# Substitutions in a minibinder against a CheW-like domain-containing protein

The target was a CheW-like domain-containing protein from Bacillaceae.

Target sequence: MSTQKYIIFQLNGQEYGASIQQIISIERLQEVVSLPQVSEFIEGITKMRGEVIAVIDLKTRMNLDRSEETEQSRMLVSKVNDVQVGFIVDAASDVIDIDESVIEDAPTTIKGVNANFLHGVAKLDDRLLLLLDLEYVLNYEEMNEVKQVVKEK

Starting minibinder: SEVEYEKRFFERILRQMIEMFRRSNPRKARMVRQFLEAFQRADFSSSDRLLFAFLRFYSRLARSQ

Folding the sequences together gives this model.
């Protein structure tokens, strides 16, 4: 019954969507201060407009092959549990309207303690589009690590 | 089980992909069909293993043109 806007982004040439309601901004990659002794998916931190932002390599978090960052790379800035988190993606260029009626919601398991970040699959005319829920990309332990990284700055 | 329920969700998505590629990209339709057959036979120990298996395949489809 309702249509919502989704940012379309790429990871390794494949398209994904995230609700625009979860996105504070889409930024070109910033200089990142690398941190020792953190999880592999944490690239480090950056500071934007007075805020410290944890920078996450989304491909590494999703167990996908890493690739070199390019001029097309973007950071999707989201607010997760009162912390700003930047998710590195390979490209982000389109916004499309998706009717909720064409979305098949992914099942949620009560016992799934790891992040259940697949929101669903949109059945568009000539393609299926995976929709991610950026709020759940990090599980509880990973989110605590991110909070500590941001707090120490 | 809940992993089995999740597995059926992905099986349904894979079948929809086969139908979408059937005419436009028969090579991709065959790739998805082969993956679906292996996916159906597999036992997954956790929801994470199930999800990551699907995501790696989904990513591979993009590179196959």
């Amino acid at each position: 019954m309702s249509t919502q806007k989704y940012i379309i982004f790429q990871l390794n040439g494949q398209e994904y969507g995230a609700s625009i309601q979860q996105i504070i901004s889409i930024e070109r990659l910033q200089e990142v201060v690398s941190l020792p002794q953190v999880s592999e998916f944490i690239e480090g931190i950056t500071k934007m407009r007075g805020e410290v932002i944890a920078v996450i390599d989304l491909k590494t978090r999703m167990n996908l092959d890493r690739s070199e960052e390019t001029e097309q790379s973007r950071m999707l800035v989201s607010k997760v549990n009162d912390v700003q988190v930047g998710f590195i993606v390979d490209a982000a260029s389109d916004v499309i309207d998706i009717d909720e009626s064409v979305i098949e919601d992914a099942p949620t398991t009560i016992k799934g303690v790891n992040a259940n970040f697949l929101h669903g699959v949109a059945k568009l005319d000539d393609r299926l589009l995976l929709l991610l829920d950026l709020e759940y990309v990090l599980n509880y332990e990973e989110m605590n690590e991110v909070k500590q990284v941001v707090k120490e700055k | 089980s809940e992993v089995e329920y999740e597995k059926r969700f992905f099986e349904r998505i894979l079948r929809q992909m086969i139908e979408m590629f059937r005419r436009s990209n028969p090579r991709k339709a065959r790739m998805v069909r082969q993956f679906l057959e292996a996916f159906q036979r597999a036992d997954f120990s956790s929801s994470d293993r199930l999800l990551f298996a699907f995501l790696r395949f989904y990513s591979r489809l993009a590179r196959s043109q």

All structures and outcomes described here were computed, and none was measured in an experiment.

Trial 1. Changing binder Tyr5 to Glu and Arg63 to Gln left predicted affinity about level with the starting design, which remained the baseline. In helix 1, Glu5 rested on target Pro107 as the tyrosine had, while position 63 in helix 3 only grazed the target with either side chain. Neither original residue seemed essential.

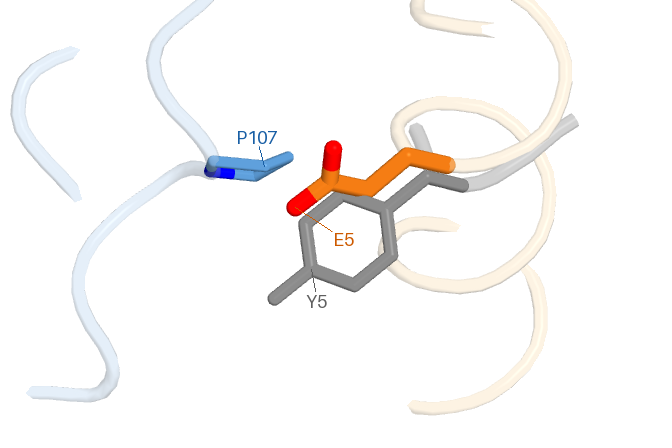
Tyr5 to Glu beside target Pro107, with the old side chain gray, the new one orange and the target blue. Dashes in these pictures mark polar contacts in a single prediction; the description keeps to bonds found in a majority of the models.

Trial 2. With Glu6 to Arg and Met20 to Gln, both in helix 1, computed binding went down sharply. Arg6 still lay against target Pro107. Met20 had covered target Asp126, Arg127 and Leu128; Gln20 kept the latter two and added hydrogen bonds to the nearby target backbone. Such bonds may not repay the cost of taking an amide out of water, although Arg6 could also have been responsible.

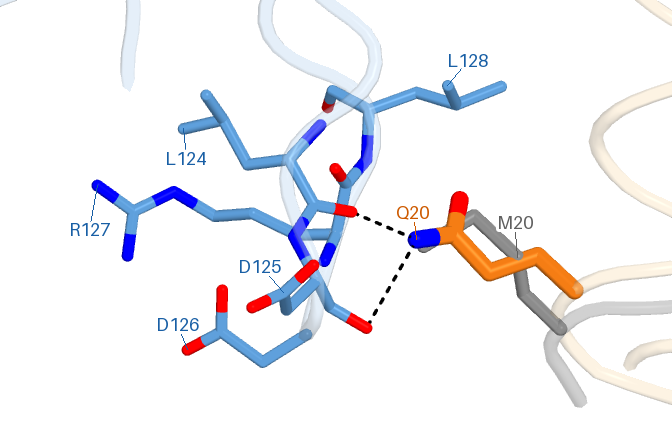
Met20 to Gln with target Leu124 through Leu128.

Trial 3. The substitutions Glu6 to Asp and Arg12 to Ile ranked far worse than the baseline. Asp6 left target Pro107 for Ile110 and a hydrogen bond to Thr109. Arg12, in helix 1, had formed a salt bridge with target Glu104, whereas Ile12 found no lasting partner. Losing that charge pair was one plausible cost.

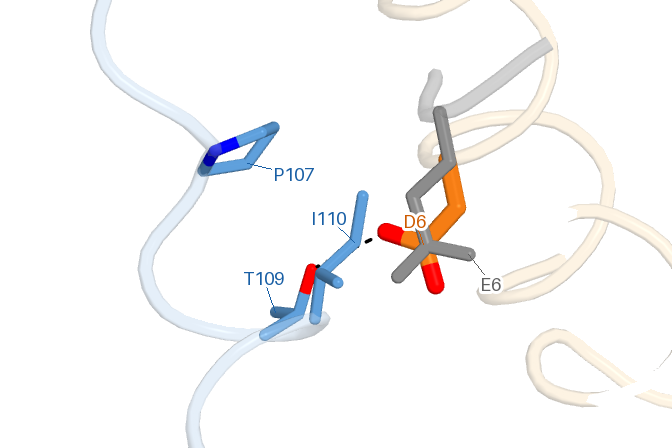
Glu6 to Asp with target Pro107, Thr109 and Ile110.

Trial 4. Arg12 to Tyr with Met17 to Ile gave much lower predicted affinity. Tyr12 touched target Glu104 but could not pair with its charge, and the shorter Ile17 hardly reached target Leu128, on which the methionine had rested. New hydrogen bonds elsewhere, including one from binder Gln16 to target Lys123, apparently did not compensate.

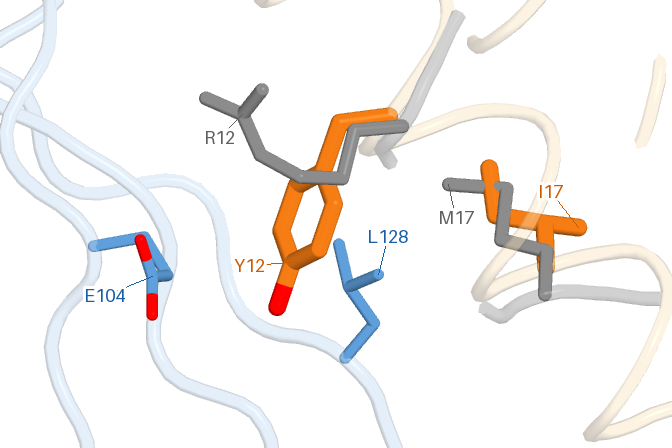
Arg12 to Tyr and Met17 to Ile with target Glu104 and Leu128.

Trial 5. Combining Glu2 to Pro, Leu55 to His and Tyr58 to His sent computed binding far down. No reliable complex was predicted, so only the old contacts offered clues. Glu2 had been peripheral, but in helix 3, Leu55 had met target Met62 and Phe117, and Tyr58 had met target Gln14, Tyr16 and Leu130. Two histidines may have been too polar for this largely hydrophobic surface.

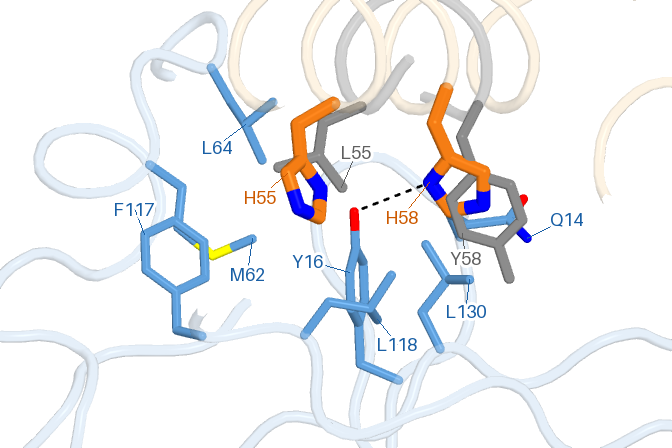
Leu55 to His and Tyr58 to His with target Gln14, Tyr16, Met62, Phe117 and Leu130.

Trial 6. A design carrying Leu55 to Tyr and Tyr58 to Leu was predicted to bind much more weakly. Tyr55 kept the leucine's partners and added target Leu130, but binder Leu51 and Phe52 both came away from target Phe117, suggesting that the larger ring disturbed its neighbors. Leu58 also gave up target Tyr16 and the tyrosine's hydrogen bonds. The two effects could not be separated.

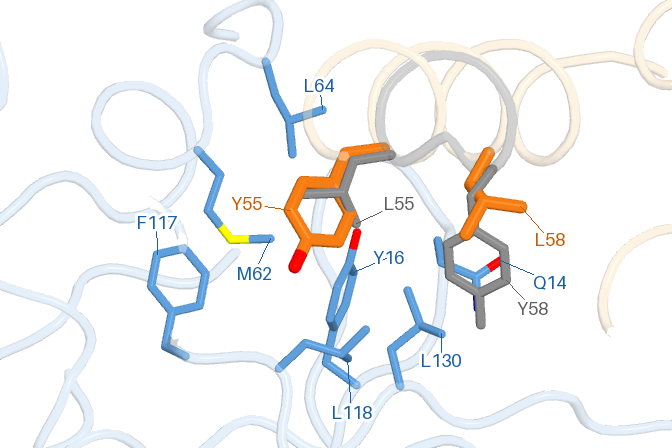
Leu55 to Tyr and Tyr58 to Leu with target Gln14, Tyr16, Met62, Phe117 and Leu130.

Trial 7. Tyr5 to Trp, Ile13 to Leu and Phe52 to Lys together ranked far worse. The first two preserved their contacts with target Pro107 and Val121, respectively. In helix 3, Lys52 lost the ring's packing against target Met62 and Phe117 and brought a positive charge near target Arg61, making it the likeliest cause.

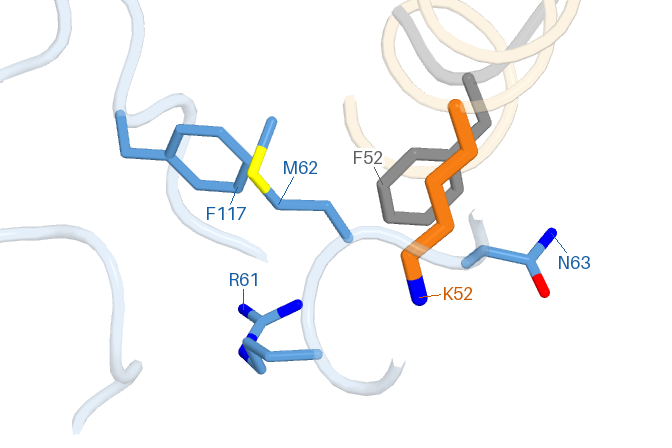
Phe52 to Lys with target Arg61, Met62, Asn63 and Phe117.

Trial 8. After Asp48 to His and Leu61 to Gln in helix 3, predicted affinity was lower. Asp48 had hydrogen-bonded to target Asn114, which His48 only brushed. Binder position 61 had little contact either way, so the missing bond was the more visible explanation, though it was not tested alone.

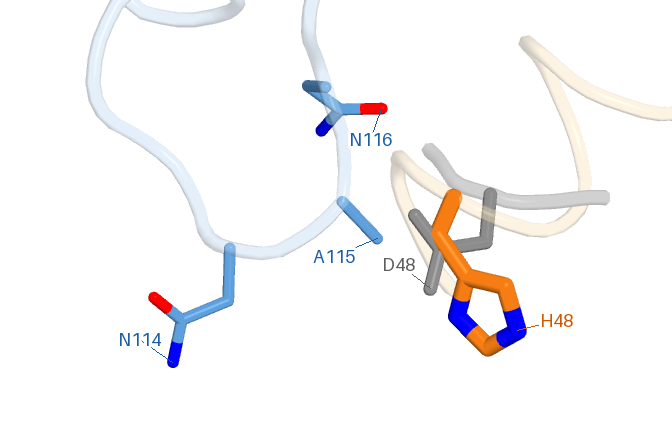
Asp48 to His with target Asn114, Ala115 and Asn116.

Trial 9. Phe9 to Ala and Phe54 to Gly drove computed binding steeply down, and the binder could not be placed with confidence. In helix 1, Phe9 had spanned target Glu104 through Pro107 as well as Val121; in helix 3, Phe54 had leaned on target Leu130. Removing both rings took away much hydrophobic surface, and glycine may also have loosened the helix.

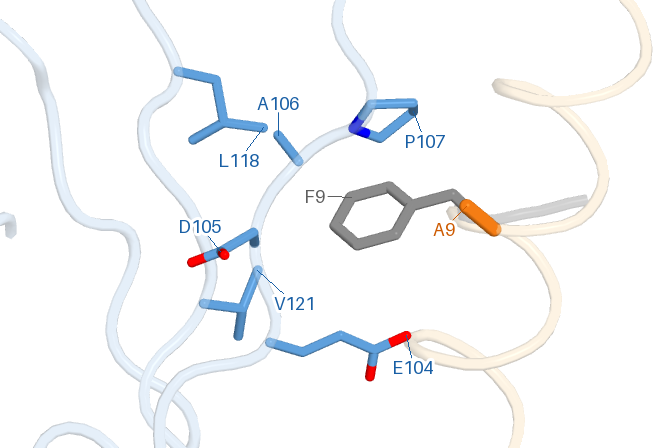
Phe9 to Ala, overlaid on the baseline pose, with target Glu104 through Pro107, Leu118 and Val121.

Trial 10. Pairing Phe9 to Leu with Met20 to Asn ranked far worse, again without a dependable complex. Leucine, though hydrophobic, may not have filled the ring's broad site around target Pro107 and Val121. A short, polar asparagine near target Leu128 could equally have contributed.

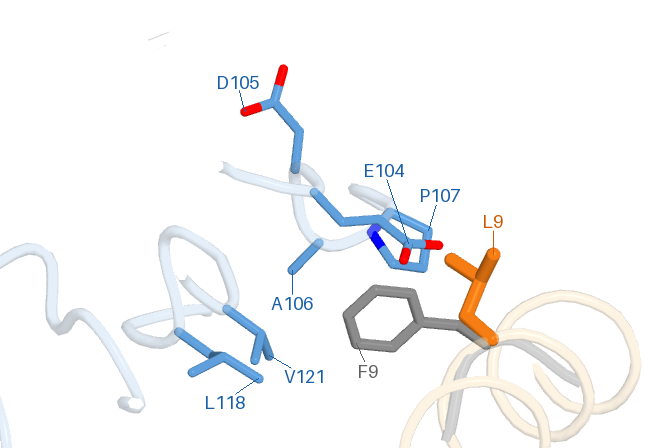
Phe9 to Leu, overlaid on the baseline pose, with target Glu104 through Pro107, Leu118 and Val121.

Trial 11. With Ile13 to Arg and Met20 to Asn, predicted affinity was much lower and the binding arrangement was uncertain. Ile13, midway along helix 1, had sat against target Val121, where a long charged side chain would probably be hard to bury. Its effect could not be distinguished from that of Asn20.

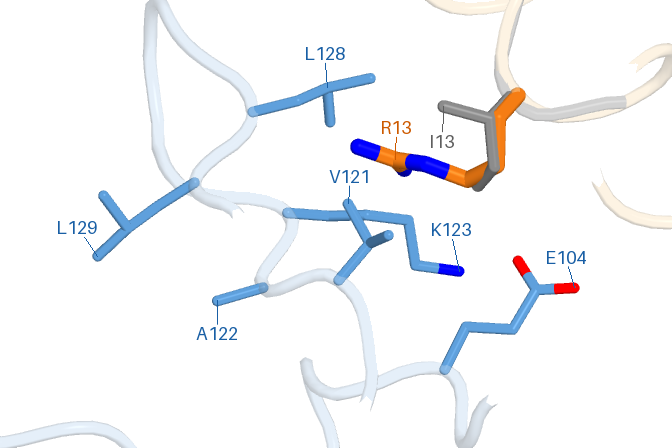
Ile13 to Arg, overlaid on the baseline pose, with target Glu104, Val121, Lys123 and Leu128.

Trial 12. The combination of Tyr5 to Glu, Met20 to Leu and Arg63 to Gln was predicted to bind more tightly, and all three entered the baseline. Glu5 stayed on target Pro107, and Gln63 had no stable contact. Since that pair had been neutral in trial 1, the gain pointed to Leu20. It kept target Asp126 and Arg127 but lost Leu128, so the contacts did not explain the improvement.

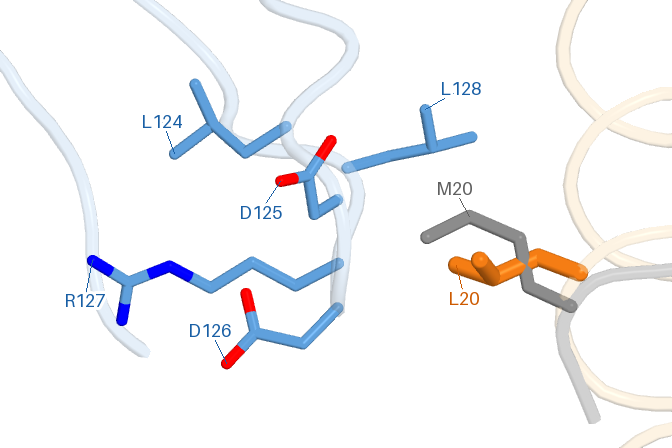
Met20 to Leu with target Leu124 through Leu128.

Trial 13. Glu6 to Phe, Met17 to Arg and Phe52 to Tyr ranked worse than the new baseline. Each added contacts: Phe6 settled against target Pro107, Thr109 and Ala115, Arg17 hydrogen-bonded to target Gln14, and Tyr52 to target Arg61 and Asn114. However, Tyr52 lost target Phe117, and Arg17 put a charged side chain against target Leu128. The added polarity may have cost more than the bonds returned.

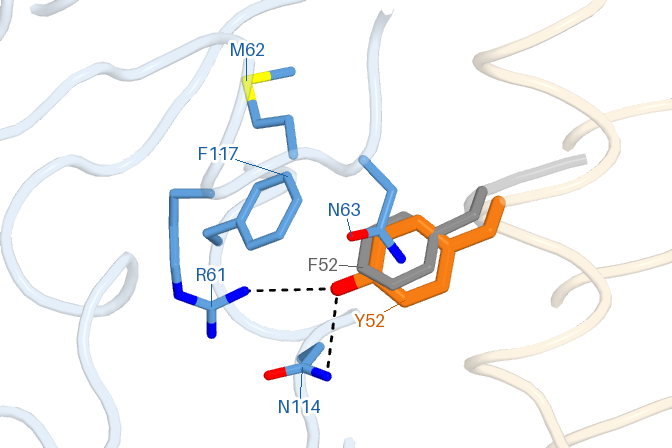
Phe52 to Tyr with target Arg61, Met62, Asn63, Asn114 and Phe117.

Trial 14. Following Met17 to Arg, Glu37 to Arg and Phe52 to Pro, computed binding went down a long way. Arg17 traded target Leu128 for a hydrogen bond to Gln14, while position 37 in helix 2 stayed out of the interface. Pro52 retained none of the ring's contacts and may have distorted helix 3, since binder Leu55 also parted from target Met62.

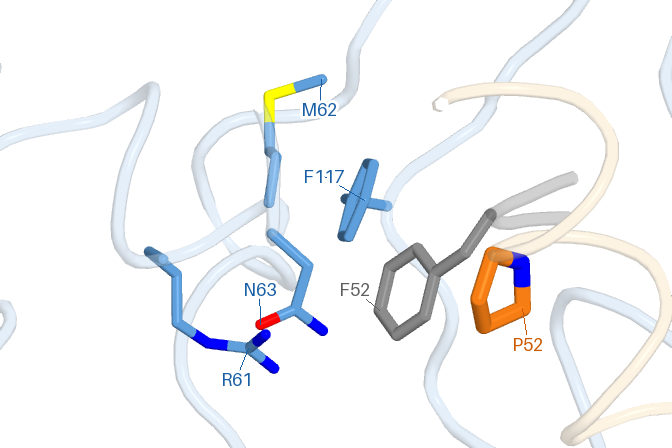
Phe52 to Pro with target Arg61, Met62, Asn63 and Phe117.

Trial 15. With Gln16 to Met and Tyr58 to Val, predicted affinity was higher, and both joined the baseline. In helix 1, position 16 exchanged a hydrogen bond to target Glu104 for hydrophobic packing against Val121 and Leu128. Val58 kept only its packing against target Gln14, but binder Ile13 now reached target Leu130, and binder Ser59 hydrogen-bonded to target Asn12. Better coverage of the hydrophobic strands may have outweighed the lost bonds, though neither substitution was isolated.

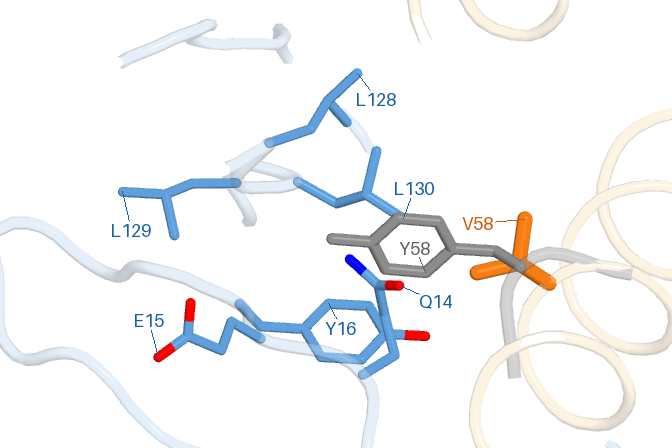
Tyr58 to Val with target Gln14 through Tyr16 and Leu128 through Leu130.

Trial 16. Val3 to Leu and Ser24 to Arg, both in helix 1, left computed binding essentially unchanged and were not kept. Position 3 remained outside the interface. Arg24 gained a salt bridge to target Asp126, perhaps too exposed to water to be worth much.

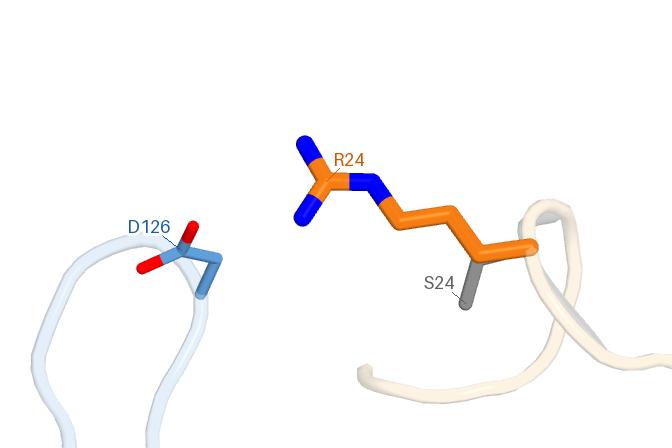
Ser24 to Arg with target Asp126.

Trial 17. The variant with Phe54 to Ile and Gln63 to Arg was predicted to bind far more weakly. Phe54 had contacted target Leu118 and Leu130, and Ile54 held neither. Arg63 stayed on target Asn12 and added a salt bridge to Asp65, so the missing ring seemed the more probable cause.

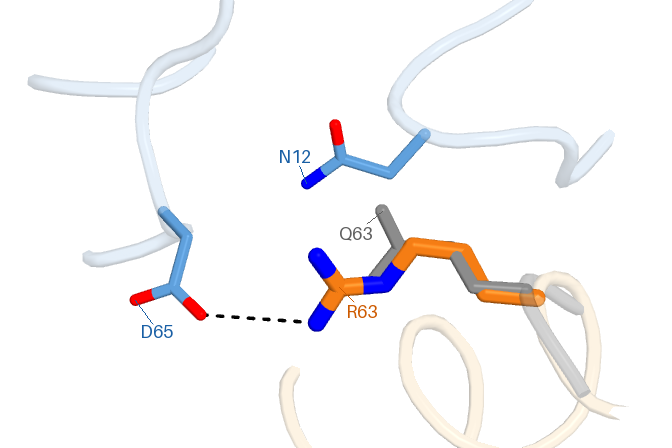
Gln63 to Arg with target Asn12 and Asp65.

Trial 18. Phe9 to Leu with Val58 to Arg ranked far worse and yielded no trustworthy complex. In this baseline, Phe9 also reached target Leu118 and Gly120, a wide area for leucine to cover. Fitting arginine into the valine's place beside target Gln14 may have been a further difficulty.

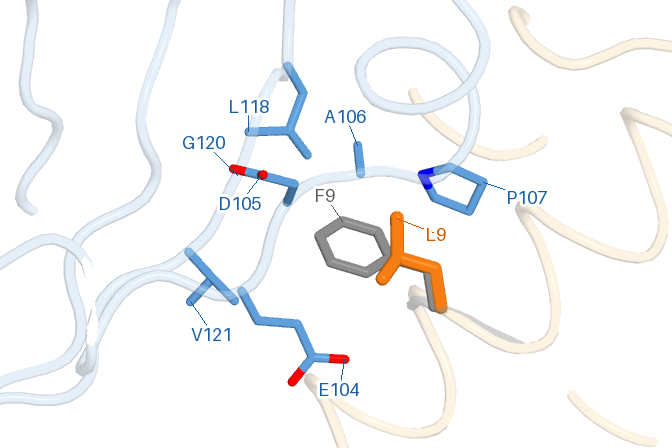
Phe9 to Leu, overlaid on the baseline pose, with target Glu104 through Pro107, Leu118, Gly120 and Val121.

Trial 19. When Glu5 to Tyr, Leu20 to Met and Gln63 to Arg restored three starting residues, computed binding went down. Positions 5 and 63 kept their target partners, Pro107 and Asn12. Met20 reached target Lys123 and Leu128 as well as Asp126, but binder Met16 lost target Leu128 and binder Ile13 lost target Leu130. The two methionines may have competed for space, and the result agreed with the preference for leucine in trial 12.

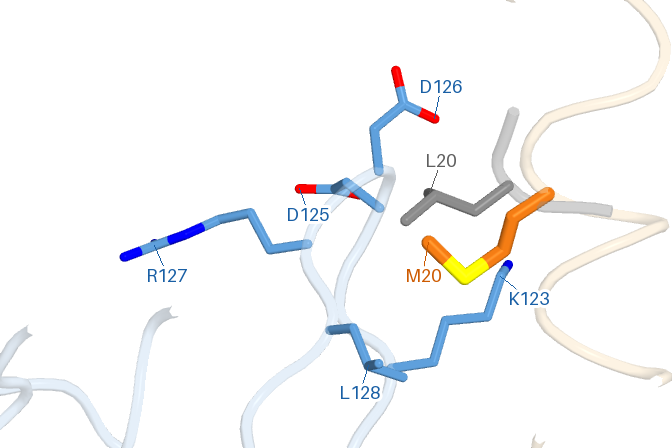
Leu20 to Met with target Lys123 and Asp125 through Leu128.

The best design overall came from trial 15 and ranked far better than the start. It carried Tyr5 to Glu, Gln16 to Met, Met20 to Leu, Tyr58 to Val and Arg63 to Gln, and its interface was predicted with confidence.

Final minibinder: SEVEEEKRFFERILRMMIELFRRSNPRKARMVRQFLEAFQRADFSSSDRLLFAFLRFVSRLAQSQ

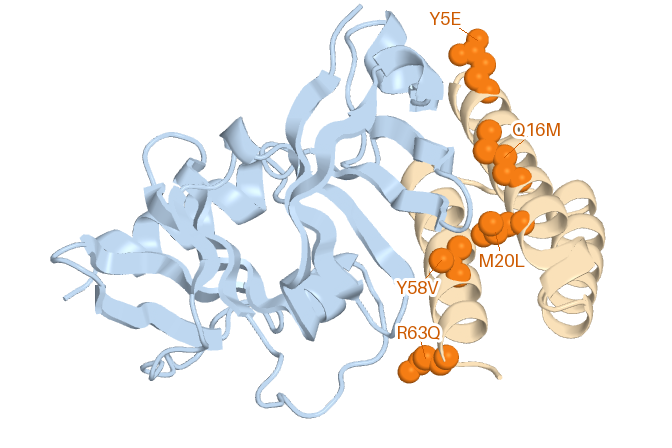
The final complex, with the target pale blue, the binder pale orange and the side chains that differ from the start as orange spheres.

For this target, the predictions favored a largely hydrophobic face built from binder helices 1 and 3. On helix 1, that meant an aromatic Phe9 between target Pro107 and Val121, with nonpolar Ile13, Met16 and Met17 over target Val121, Leu128 and Leu130. Leucine was preferred to methionine at binder position 20, and a positive Arg12 paired with target Glu104. On helix 3, the favored design kept aromatic Phe52 and Phe54 and aliphatic Leu55 across target Met62, Phe117, Leu118 and Leu130. A small valine served at binder position 58 when accompanied by Met16. Binder Phe10 and Leu51 also met target Leu118, and binder Arg56 paired with target Asp65, but these were never varied.

The predictions went against designs that shrank the rings at binder positions 9 or 54, put polar or charged groups at 13, 17, 20, 52 or 55, removed the charge at 12, or placed proline or glycine within helix 3. Because substitutions came in groups, most of these preferences remained inferences. Extra hydrogen bonds and salt bridges did not reliably raise predicted affinity, so the predictions favored preserving and extending the hydrophobic packing first.